# Substitutions in an antibody Fv against a GreA/GreB domain protein

The starting design was an antibody Fv with paired heavy and light variable domains, and modelling gave it no reliable resting place on its target, a bacterial transcription elongation factor GreA/GreB C-terminal domain-containing protein. All structures, and every gain, loss or tie in binding described here, are computed rather than measured.

Target sequence: MDFNKLLKQKLIEKREKLIKGLTAAKEARDKAPTAMESHSDTTRSQNERLAVALESELIKLDIIISDFSSSEWKCVELSIGDKALKVCLVPEGFGGEDIGDVKLISSNSPLGSVISGKKKGEEFTFNGQKGKII

Starting design: VH: QVQLVESGGGLVKPGGSLRLSCAASGFTFRRNHMTWIRQAPGQGLEWVSYINSNNGKTYYADSVKGRFTISRDNAKNSLFLQMNSLRVEDTAVYYCARVYQRLIFDVWGQGTTVTVSS VL: DIQMTQSPSSLSASVGDRVTITCRASQSISRWLNWYQQKPGKAPKLLIYATLLLQSGVPSRFSGSGSGTDFTLTISSLQPEDFATYYCQQGSQPHVATFGQGTRLEIK

Folding the sequences together gives this model.
Amino acid sequence: MDFNKLLKQKLIEKREKLIKGLTAAKEARDKAPTAMESHSDTTRSQNERLAVALESELIKLDIIISDFSSSEWKCVELSIGDKALKVCLVPEGFGGEDIGDVKLISSNSPLGSVISGKKKGEEFTFNGQKGKII
Amino acid sequence: QVQLVESGGGLVKPGGSLRLSCAASGFTFRRNHMTWIRQAPGQGLEWVSYINSNNGKTYYADSVKGRFTISRDNAKNSLFLQMNSLRVEDTAVYYCARVYQRLIFDVWGQGTTVTVSS
Amino acid sequence: DIQMTQSPSSLSASVGDRVTITCRASQSISRWLNWYQQKPGKAPKLLIYATLLLQSGVPSRFSGSGSGTDFTLTISSLQPEDFATYYCQQGSQPHVATFGQGTRLEIK
Repeated sequence: MDFNKLLKQKLIEKREKLIKGLTAAKEARDKAPTAMESHSDTTRSQNERLAVALESELIKLDIIISDFSSSEWKCVELSIGDKALKVCLVPEGFGGEDIGDVKLISSNSPLGSVISGKKKGEEFTFNGQKGKII
Repeated sequence: QVQLVESGGGLVKPGGSLRLSCAASGFTFRRNHMTWIRQAPGQGLEWVSYINSNNGKTYYADSVKGRFTISRDNAKNSLFLQMNSLRVEDTAVYYCARVYQRLIFDVWGQGTTVTVSS
Repeated sequence: DIQMTQSPSSLSASVGDRVTITCRASQSISRWLNWYQQKPGKAPKLLIYATLLLQSGVPSRFSGSGSGTDFTLTISSLQPEDFATYYCQQGSQPHVATFGQGTRLEIK
């Protein structure tokens, strides 16, 4: 299984969902009445804030996609205790997000540093639990 | 805790040479592209050189091409700039910086001063 | 190479003012525009990357906007520590960076 192909497909799907959401927010903003400034928030203001937030997420995702390379990202399946996890080691600054069922972790994170450089079948210990690269 | 520290600056006559060093700590140096940026007295920022972490390819501004050489030693977490055939217009504070993604310079050193004067 | 032009070259403002600095690229750079702050005698510090994303530790009074060729850095309520020189920088070319000439923000 080439996790890089799967992850790339998941990133593209997330991007498509963000673009649809951004388009919808901009349409809702543009259709909202511009009058009624007696309140701190309006439908127009709420959709503008949503559009800004979605655009920010889209840019962060595009940075991830633009740096995506099979040679840069090491994706593995591992077990810790009785749980199986799919993880990808990513550049500093991107860890802590999930893409589908894949967790993105920094190679400098606690788990990332323990598994970095390990091969399939190798065992490790994390937070007092035994783990293995599957 | 991420830190870059430049050294090796000084006073040198035109035509001379100088080697700058940049010591990195607090991050995985070998995985990061690196760059040099300079600032002449009272002037703005000028990109100087870039080195790719994966393939080691180097790139230079036209103003320094053929005279400066960027290099790195991943075992020592160090970046270097060899400056040859120095000119008065090379007088500047030289910064090393970490390249995050798409030429985002997210960590800078404090700079080291190079003065080229007769 | 892509040229970056900042406007104004300098300005004076008071604490509490809303400040706007603009940056124009000679050709489209999409969203790949970064902003840096530099105080006298100090190294530049990244403020905003990719037009609108705040670097960690940067106060929310800083914001960025724009796309293509025209970009804006805004400080919504100027604080004493914000008096500095501001630079824009394009990251669209694969391995060539270009900085604007800088905008010096002075206390009025």

Numbering is sequential along each chain and follows no antibody convention. Binder residues are marked heavy or light. Each mutant was made from, and compared with, the parent sequence, meaning the best design up to that point.

## 1. Heavy Asn32 to His and heavy Gln101 to Gly

Heavy Asn32 lay in CDR-H1 and heavy Gln101 in CDR-H3, and without a settled pose neither had definable contacts. The mutant carried His and Gly in their places; predicted target binding was enhanced, and it became the parent sequence.

Heavy His32 lightly touched target Pro91 and Glu92, while heavy Gly101 lay just within reach of target Ile63, Asp67 and Phe94. Removing a side chain may have let CDR-H3 approach more closely, but the two effects could not be separated.

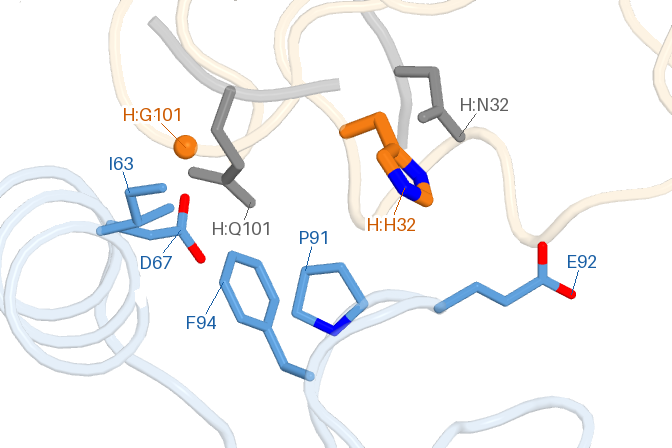
Heavy Asn32 to His and Gln101 to Gly near target Ile63, Asp67, Pro91, Glu92 and Phe94, with old side chains gray, new ones orange and target residues blue. Each close-up shows one of several predicted models, with close polar atoms joined by dashes; a bond that most other predictions lack is treated as absent in the text.

## 2. Light Trp32 to Tyr

Light Trp32, in CDR-L1, rested against Asp62 and Ile63 of a target helix. With Tyr in its place, the binder was predicted to fall far short of the parent sequence, which was retained.

The mutant had no dependable pose. The broad indole of Trp probably covered the helix in a way the smaller phenol ring could not.

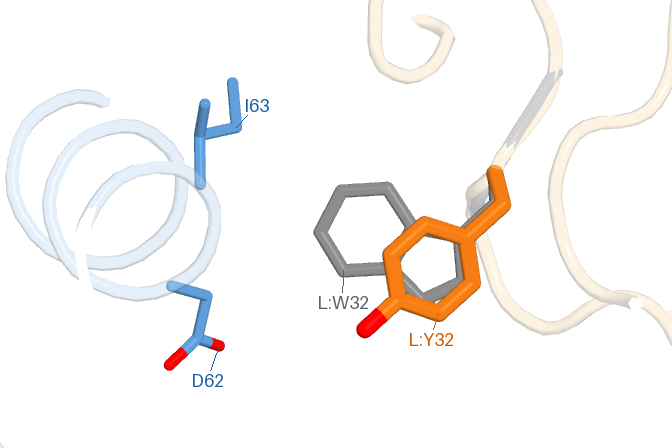
Light Trp32 to Tyr, overlaid on the earlier design's pose, beside target Asp62 and Ile63.

## 3. Heavy Arg31 to Met

Heavy Arg31, in CDR-H1, only grazed target Lys74, Leu89, Pro91 and Ser107. The change to Met helped predicted binding and was carried forward.

Heavy Met31 settled against target Val90 and Pro91. Nearby, heavy Thr28 gained backbone and side-chain hydrogen bonds to target Glu92, although heavy His33 lost its bond to target Asp67. A flexible nonpolar side chain probably suited this hydrophobic patch better than a positive charge near a lysine.

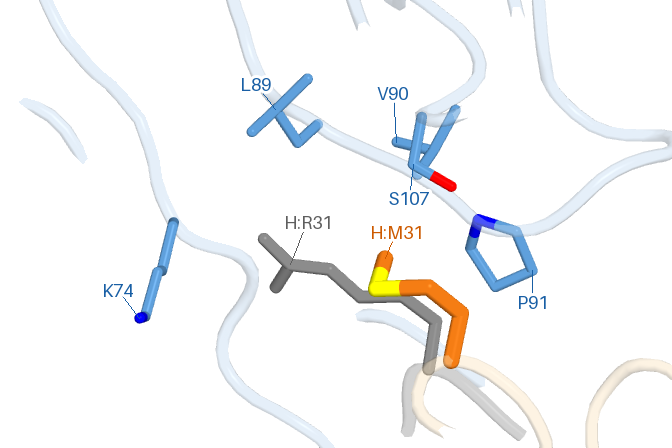
Heavy Arg31 to Met among target Lys74, Leu89, Val90, Pro91 and Ser107.

## 4. Light Arg31 to Thr

Light Arg31, in CDR-L1, lay against target Ile59 and formed a salt bridge with Asp62, though it also came near the like charge of target Arg15. The mutant carried Thr; computed binding was diminished, and Arg stayed.

Light Thr31 kept only a faint contact with target Ile59. Losing the salt bridge and the long aliphatic stem apparently outweighed any relief from repulsion.

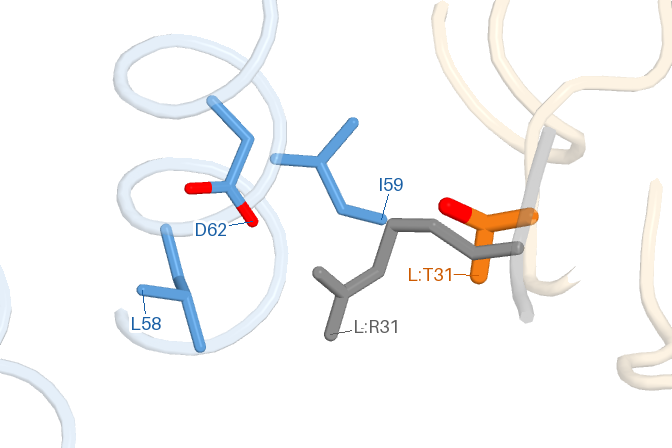
Light Arg31 to Thr beside target Leu58, Ile59 and Asp62.

## 5. Heavy Tyr100 to Arg and heavy Arg102 to Lys

In CDR-H3, heavy Tyr100 leaned on target Ile63, Gly93 and Phe94, while heavy Arg102 brushed Ser66. With both substitutions included, the binder was expected to track the parent sequence closely, and neither was adopted.

Heavy Arg100 touched the same residues more loosely. Heavy Lys102 pressed against target Ser66 and hydrogen-bonded to it through its backbone, and light Trp32 gained contact with target Ile59. These gains may have offset the missing ring.

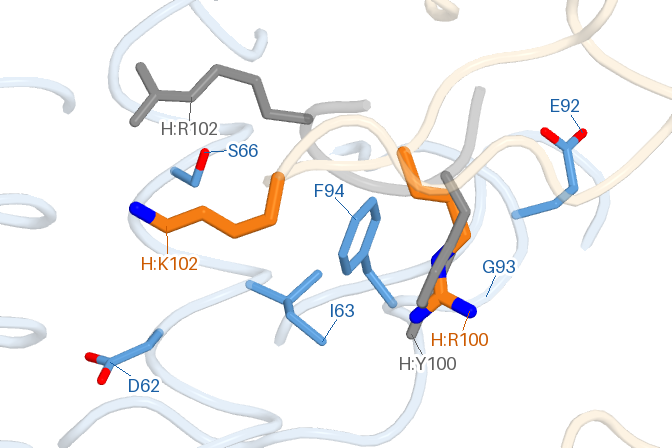
Heavy Tyr100 to Arg and Arg102 to Lys near target Ile63, Ser66, Gly93 and Phe94.

## 6. Light Ala50 to Phe

Light Ala50, in CDR-L2, sat at the edge of contact with target Ile59 and Ile63. The change to Phe hurt predicted binding severely and was discarded.

The mutant could no longer be placed reliably on the target. Although both isoleucines are hydrophobic, the space beside them probably had room for a methyl group but not a phenyl ring.

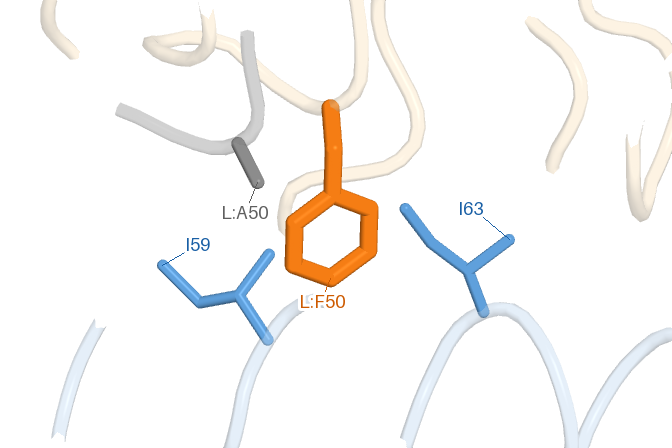
Light Ala50 to Phe with target Ile59 and Ile63.

## 7. Heavy Arg102 to Lys and light Tyr49 to Trp

Heavy Arg102 skimmed target Ser66, and light Tyr49, a framework residue, rested on target Ile63. The mutant carried Lys and Trp, respectively; modelled binding was diminished, so the parent sequence stood.

Heavy Lys102 again lay against target Ser66, and light Trp49 reached target Lys60 as well as Ile63. Heavy His33 regained its bond to target Asp67, but heavy Ile104 lost contact with Ile63. The larger ring may have displaced it, although neither substitution was tested alone.

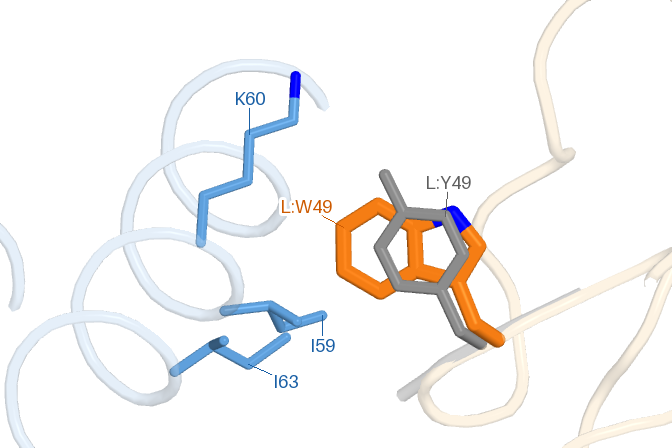
Light Tyr49 to Trp beside target Ile59, Lys60 and Ile63.

## 8. Heavy Thr28 to Arg

Heavy Thr28, in CDR-H1, hydrogen-bonded to target Glu92 through both backbone and side chain, and also bonded to Ser107. With Arg there, the binder was predicted to underperform the parent sequence, and Thr was kept.

Heavy Arg28 bonded instead to target Ser107, Asn108 and Ser116, while heavy Arg98 formed a salt bridge with target Glu92. These new contacts apparently did not replace the short-range hold of Thr on the glutamate.

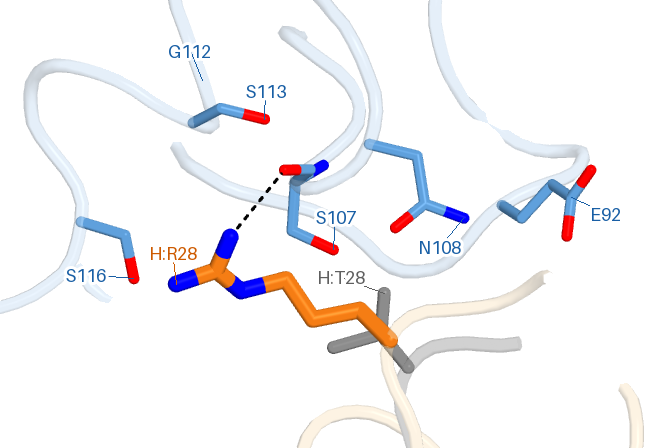
Heavy Thr28 to Arg near target Glu92, Ser107, Asn108 and Ser116.

## 9. Light Leu53 to Phe

Light Leu53, in CDR-L2, lay across Ser56, Ile59 and Lys60 of the target helix. The change to Phe hurt computed binding and was not kept.

The ring met the same residues. Heavy Asn54 gained a hydrogen bond to the backbone of target Glu72, but light Leu52 lost contact with target Ile59. The extra bulk may have disturbed the fit of CDR-L2 without covering anything new.

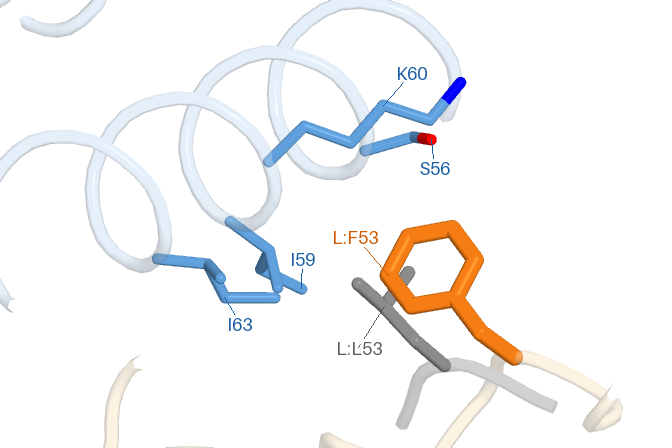
Light Leu53 to Phe against target Ser56, Ile59, Lys60 and Ile63.

## 10. Heavy Tyr100 to Asp

Heavy Tyr100 spanned target Ile63, Gly93 and Phe94. The mutant carried Asp; predicted binding was greatly diminished, and Tyr remained.

Heavy Asp100 only grazed target Phe94. Despite some new CDR-H1 contacts, heavy Thr28 lost its bonds to target Glu92 and heavy Met31 left target Pro91. Since Arg had been tolerated here alongside heavy Lys102, the likely problem was a short, negative side chain on a nonpolar patch near an acidic residue.

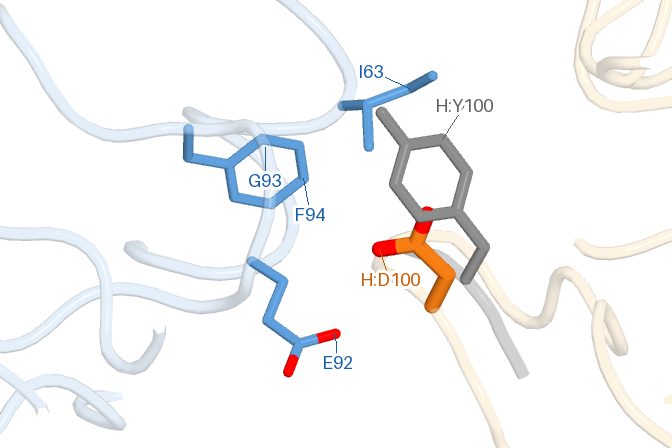
Heavy Tyr100 to Asp near target Ile63, Glu92, Gly93 and Phe94.

## 11. Heavy Phe27 to Ser and heavy His33 to Gln

In CDR-H1, heavy Phe27 had marginal contact with target Glu92, and heavy His33 hydrogen-bonded to Ser71. With both substitutions, the binder was expected to trail the parent sequence, which was retained.

Heavy Ser27 made no lasting target contact, and heavy Gln33 bonded to target Ser70 instead. Heavy Thr28 lost its bonds to target Glu92, and heavy Tyr100 slipped off target Gly93. CDR-H1 may have shifted, but this pair could not show which substitution was responsible.

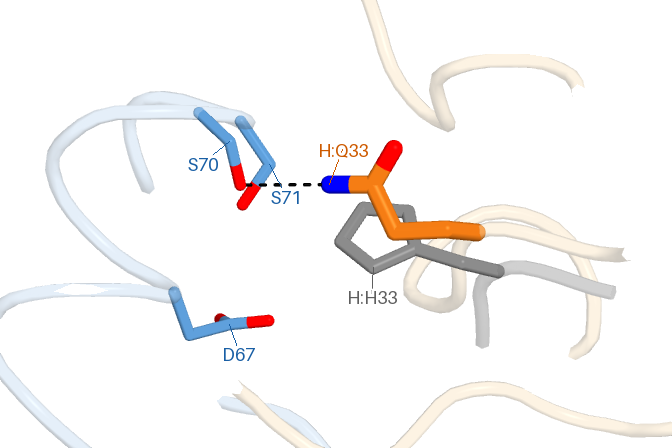
Heavy His33 to Gln beside target Asp67, Ser70 and Ser71.

## 12. Heavy Asn55 to Gln and light Leu52 to Pro

Heavy Asn55, in CDR-H2, had no persistent target contact, whereas light Leu52, in CDR-L2, lay against target Glu55 and Ile59. The combined change helped predicted binding, and both substitutions entered the parent sequence.

Heavy Gln55 also stayed clear of the target. Light Pro52 touched only target Ile59, and heavy Asn54 lost contact with target Ser71. The contacts did not explain the gain; proline may have stiffened its loop, but its effect was not isolated.

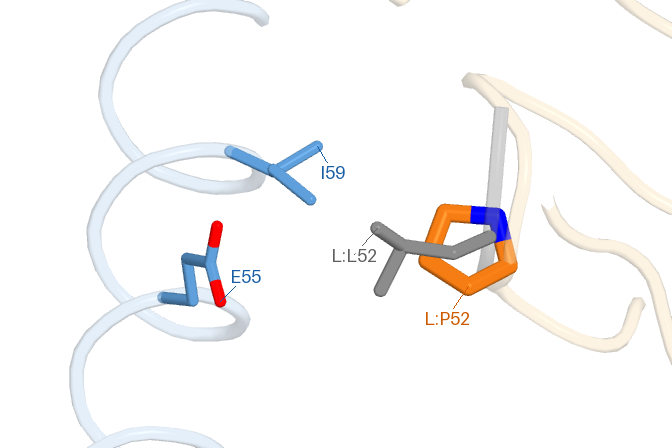
Light Leu52 to Pro beside target Glu55 and Ile59.

## 13. Heavy Gly101 to Met

Heavy Gly101 lightly touched target Ile63, Ser66, Asp67 and Phe94. The mutant carried Met; modelled binding was sharply diminished, and Gly stayed.

Heavy Met101 pressed against target Ile63, Asp67 and Pro91, but heavy Met31 lost Pro91 and heavy Thr28 lost its bonds to target Glu92. A long side chain here probably pushed CDR-H1 out of position, consistent with the Gln-bearing starting design having no settled pose.

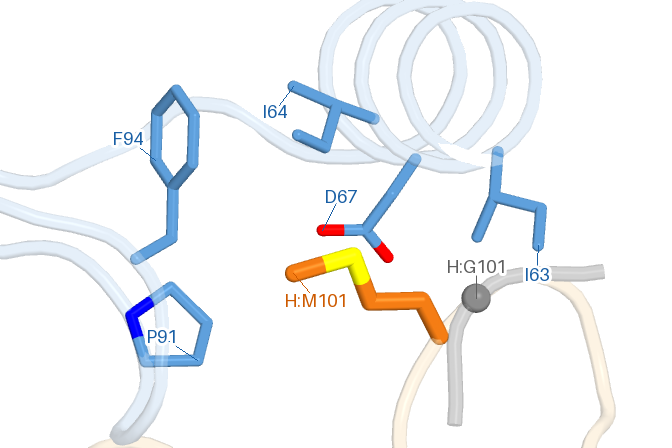
Heavy Gly101 to Met among target Ile63, Asp67, Pro91 and Phe94.

## 14. Light Leu53 to Phe beside light Pro52

In the current parent sequence, light Leu53 rested only on target Ile59. With Phe included, the binder was predicted to underperform that parent, and Leu was kept.

Light Phe53 added contacts with target Ser56 and Lys60, while heavy His33 lost a hydrogen bond to target Ser70. Phe had now lowered predicted binding in both backgrounds, suggesting that the ring fitted this helix face less well than Leu.

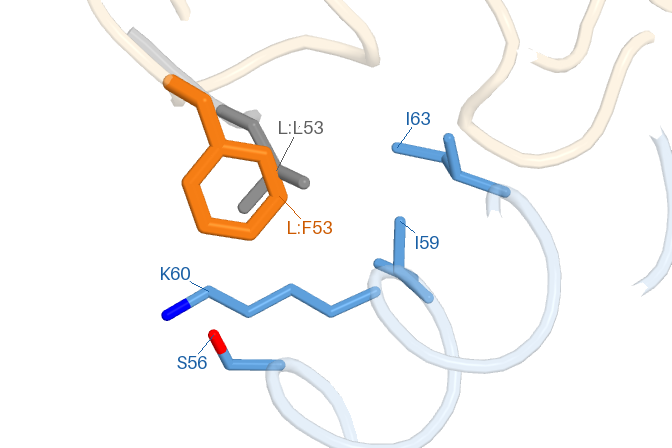
Light Leu53 to Phe in the later parent sequence, with target Ser56, Ile59, Lys60 and Ile63.

## 15. Heavy Phe105 to Met

Heavy Phe105, in CDR-H3, made no sustained contact with the target. The change to Met helped computed binding and was carried forward.

Heavy Met105 likewise stayed out of reach. However, heavy Asn54 gained a hydrogen bond to target Glu72, and heavy Tyr100 moved off target Ile63 and Gly93 to lie against Glu92 and bond to its backbone. The benefit was presumably indirect, perhaps through repacking beneath CDR-H3.

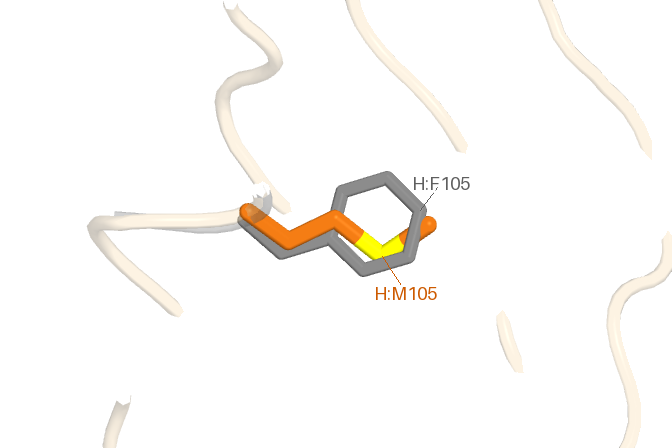
Heavy Phe105 to Met, with no target residue close enough to be drawn.

## 16. Heavy Phe27 to Ser

Heavy Phe27 still only brushed target Glu92. The mutant carried Ser as its sole substitution; predicted binding was greatly diminished, and Phe remained.

Heavy Ser27 hydrogen-bonded to target Glu92, and heavy Arg98 formed a salt bridge with it. Yet heavy Thr28 lost its own bonds to that glutamate, as in mutant 11, and heavy Arg102 lost its backbone bond to target Ser66. The phenyl ring probably mattered as a support for the shape of CDR-H1.

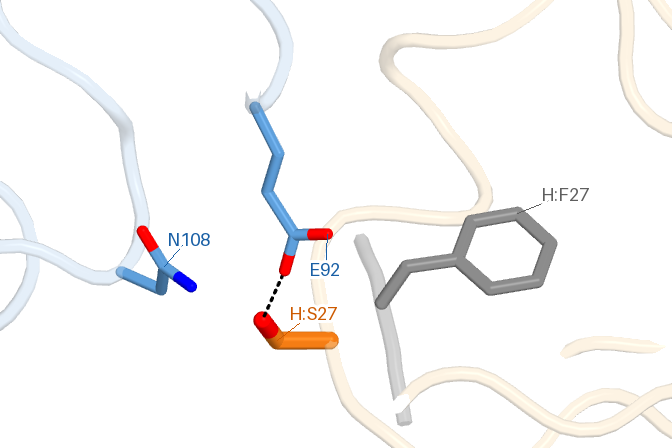
Heavy Phe27 to Ser near target Glu92 and Asn108.

## 17. Heavy Thr28 to His and heavy Asn52 to Thr

Heavy Thr28 hydrogen-bonded to target Glu92 and lay against Ser107, while heavy Asn52, in CDR-H2, grazed target Ser70. With both substitutions, the binder was expected to fall far behind the parent sequence, and neither was kept.

Heavy His28 lay against target Ser107 and bonded to its backbone but no longer held Glu92, and heavy Thr52 made no stable contact. Heavy Tyr100 also left target Glu92, returning to Ile63. The loss resembled that with heavy Arg28, although heavy Thr52 may have contributed.

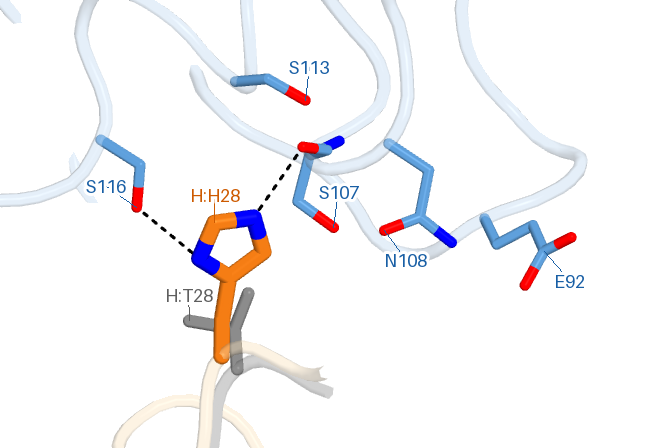
Heavy Thr28 to His near target Glu92, Ser107, Asn108 and Ser116.

## The resulting design and what the predictions favored

Mutant 15 was the best design overall, with a confidently modelled interface and far better predicted binding than the start. It carried heavy Met31, His32, Gln55, Gly101 and Met105, together with light Pro52.

Final sequence: VH: QVQLVESGGGLVKPGGSLRLSCAASGFTFRMHHMTWIRQAPGQGLEWVSYINSNQGKTYYADSVKGRFTISRDNAKNSLFLQMNSLRVEDTAVYYCARVYGRLIMDVWGQGTTVTVSS VL: DIQMTQSPSSLSASVGDRVTITCRASQSISRWLNWYQQKPGKAPKLLIYATPLLQSGVPSRFSGSGSGTDFTLTISSLQPEDFATYYCQQGSQPHVATFGQGTRLEIK

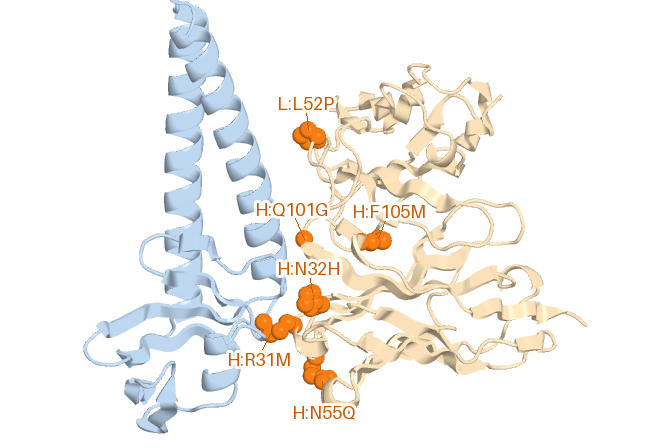
The whole final complex, with the target pale blue, the binder pale orange and side chains that differ from the start as orange spheres.

On the target helix, the predictions favored close nonpolar cover of Ile59 and Ile63. This came from broad aromatics at light Trp32 and Tyr49 and compact side chains at light Pro52, light Leu53 and heavy Ile104, with light Ala50 kept small. Light Arg31 supplied a long, positive side chain for the neighboring acids, pairing with target Glu55 in the final model. Farther along, the backbones of heavy Gly101 and Arg102 bonded to target Asp67 and Ser66, while polar heavy His33 and Asn54 reached target Asp67, Ser70 and Glu72.

From target Val90 to Phe94, the predictions favored hydrophobic contact combined with short hydrogen bonds. Heavy Met31 and His32 covered Pro91, heavy Tyr100 met Glu92 and Phe94, and small, polar heavy Thr28 held Glu92, probably supported by heavy Phe27. The predictions disfavored added bulk at light positions 50 and 53 or heavy positions 28 and 101, smaller side chains at light positions 31 and 32 or heavy position 27, and a negative charge at heavy position 100. Above all, they disfavored new contacts gained at the cost of the hold of heavy Thr28 on target Glu92.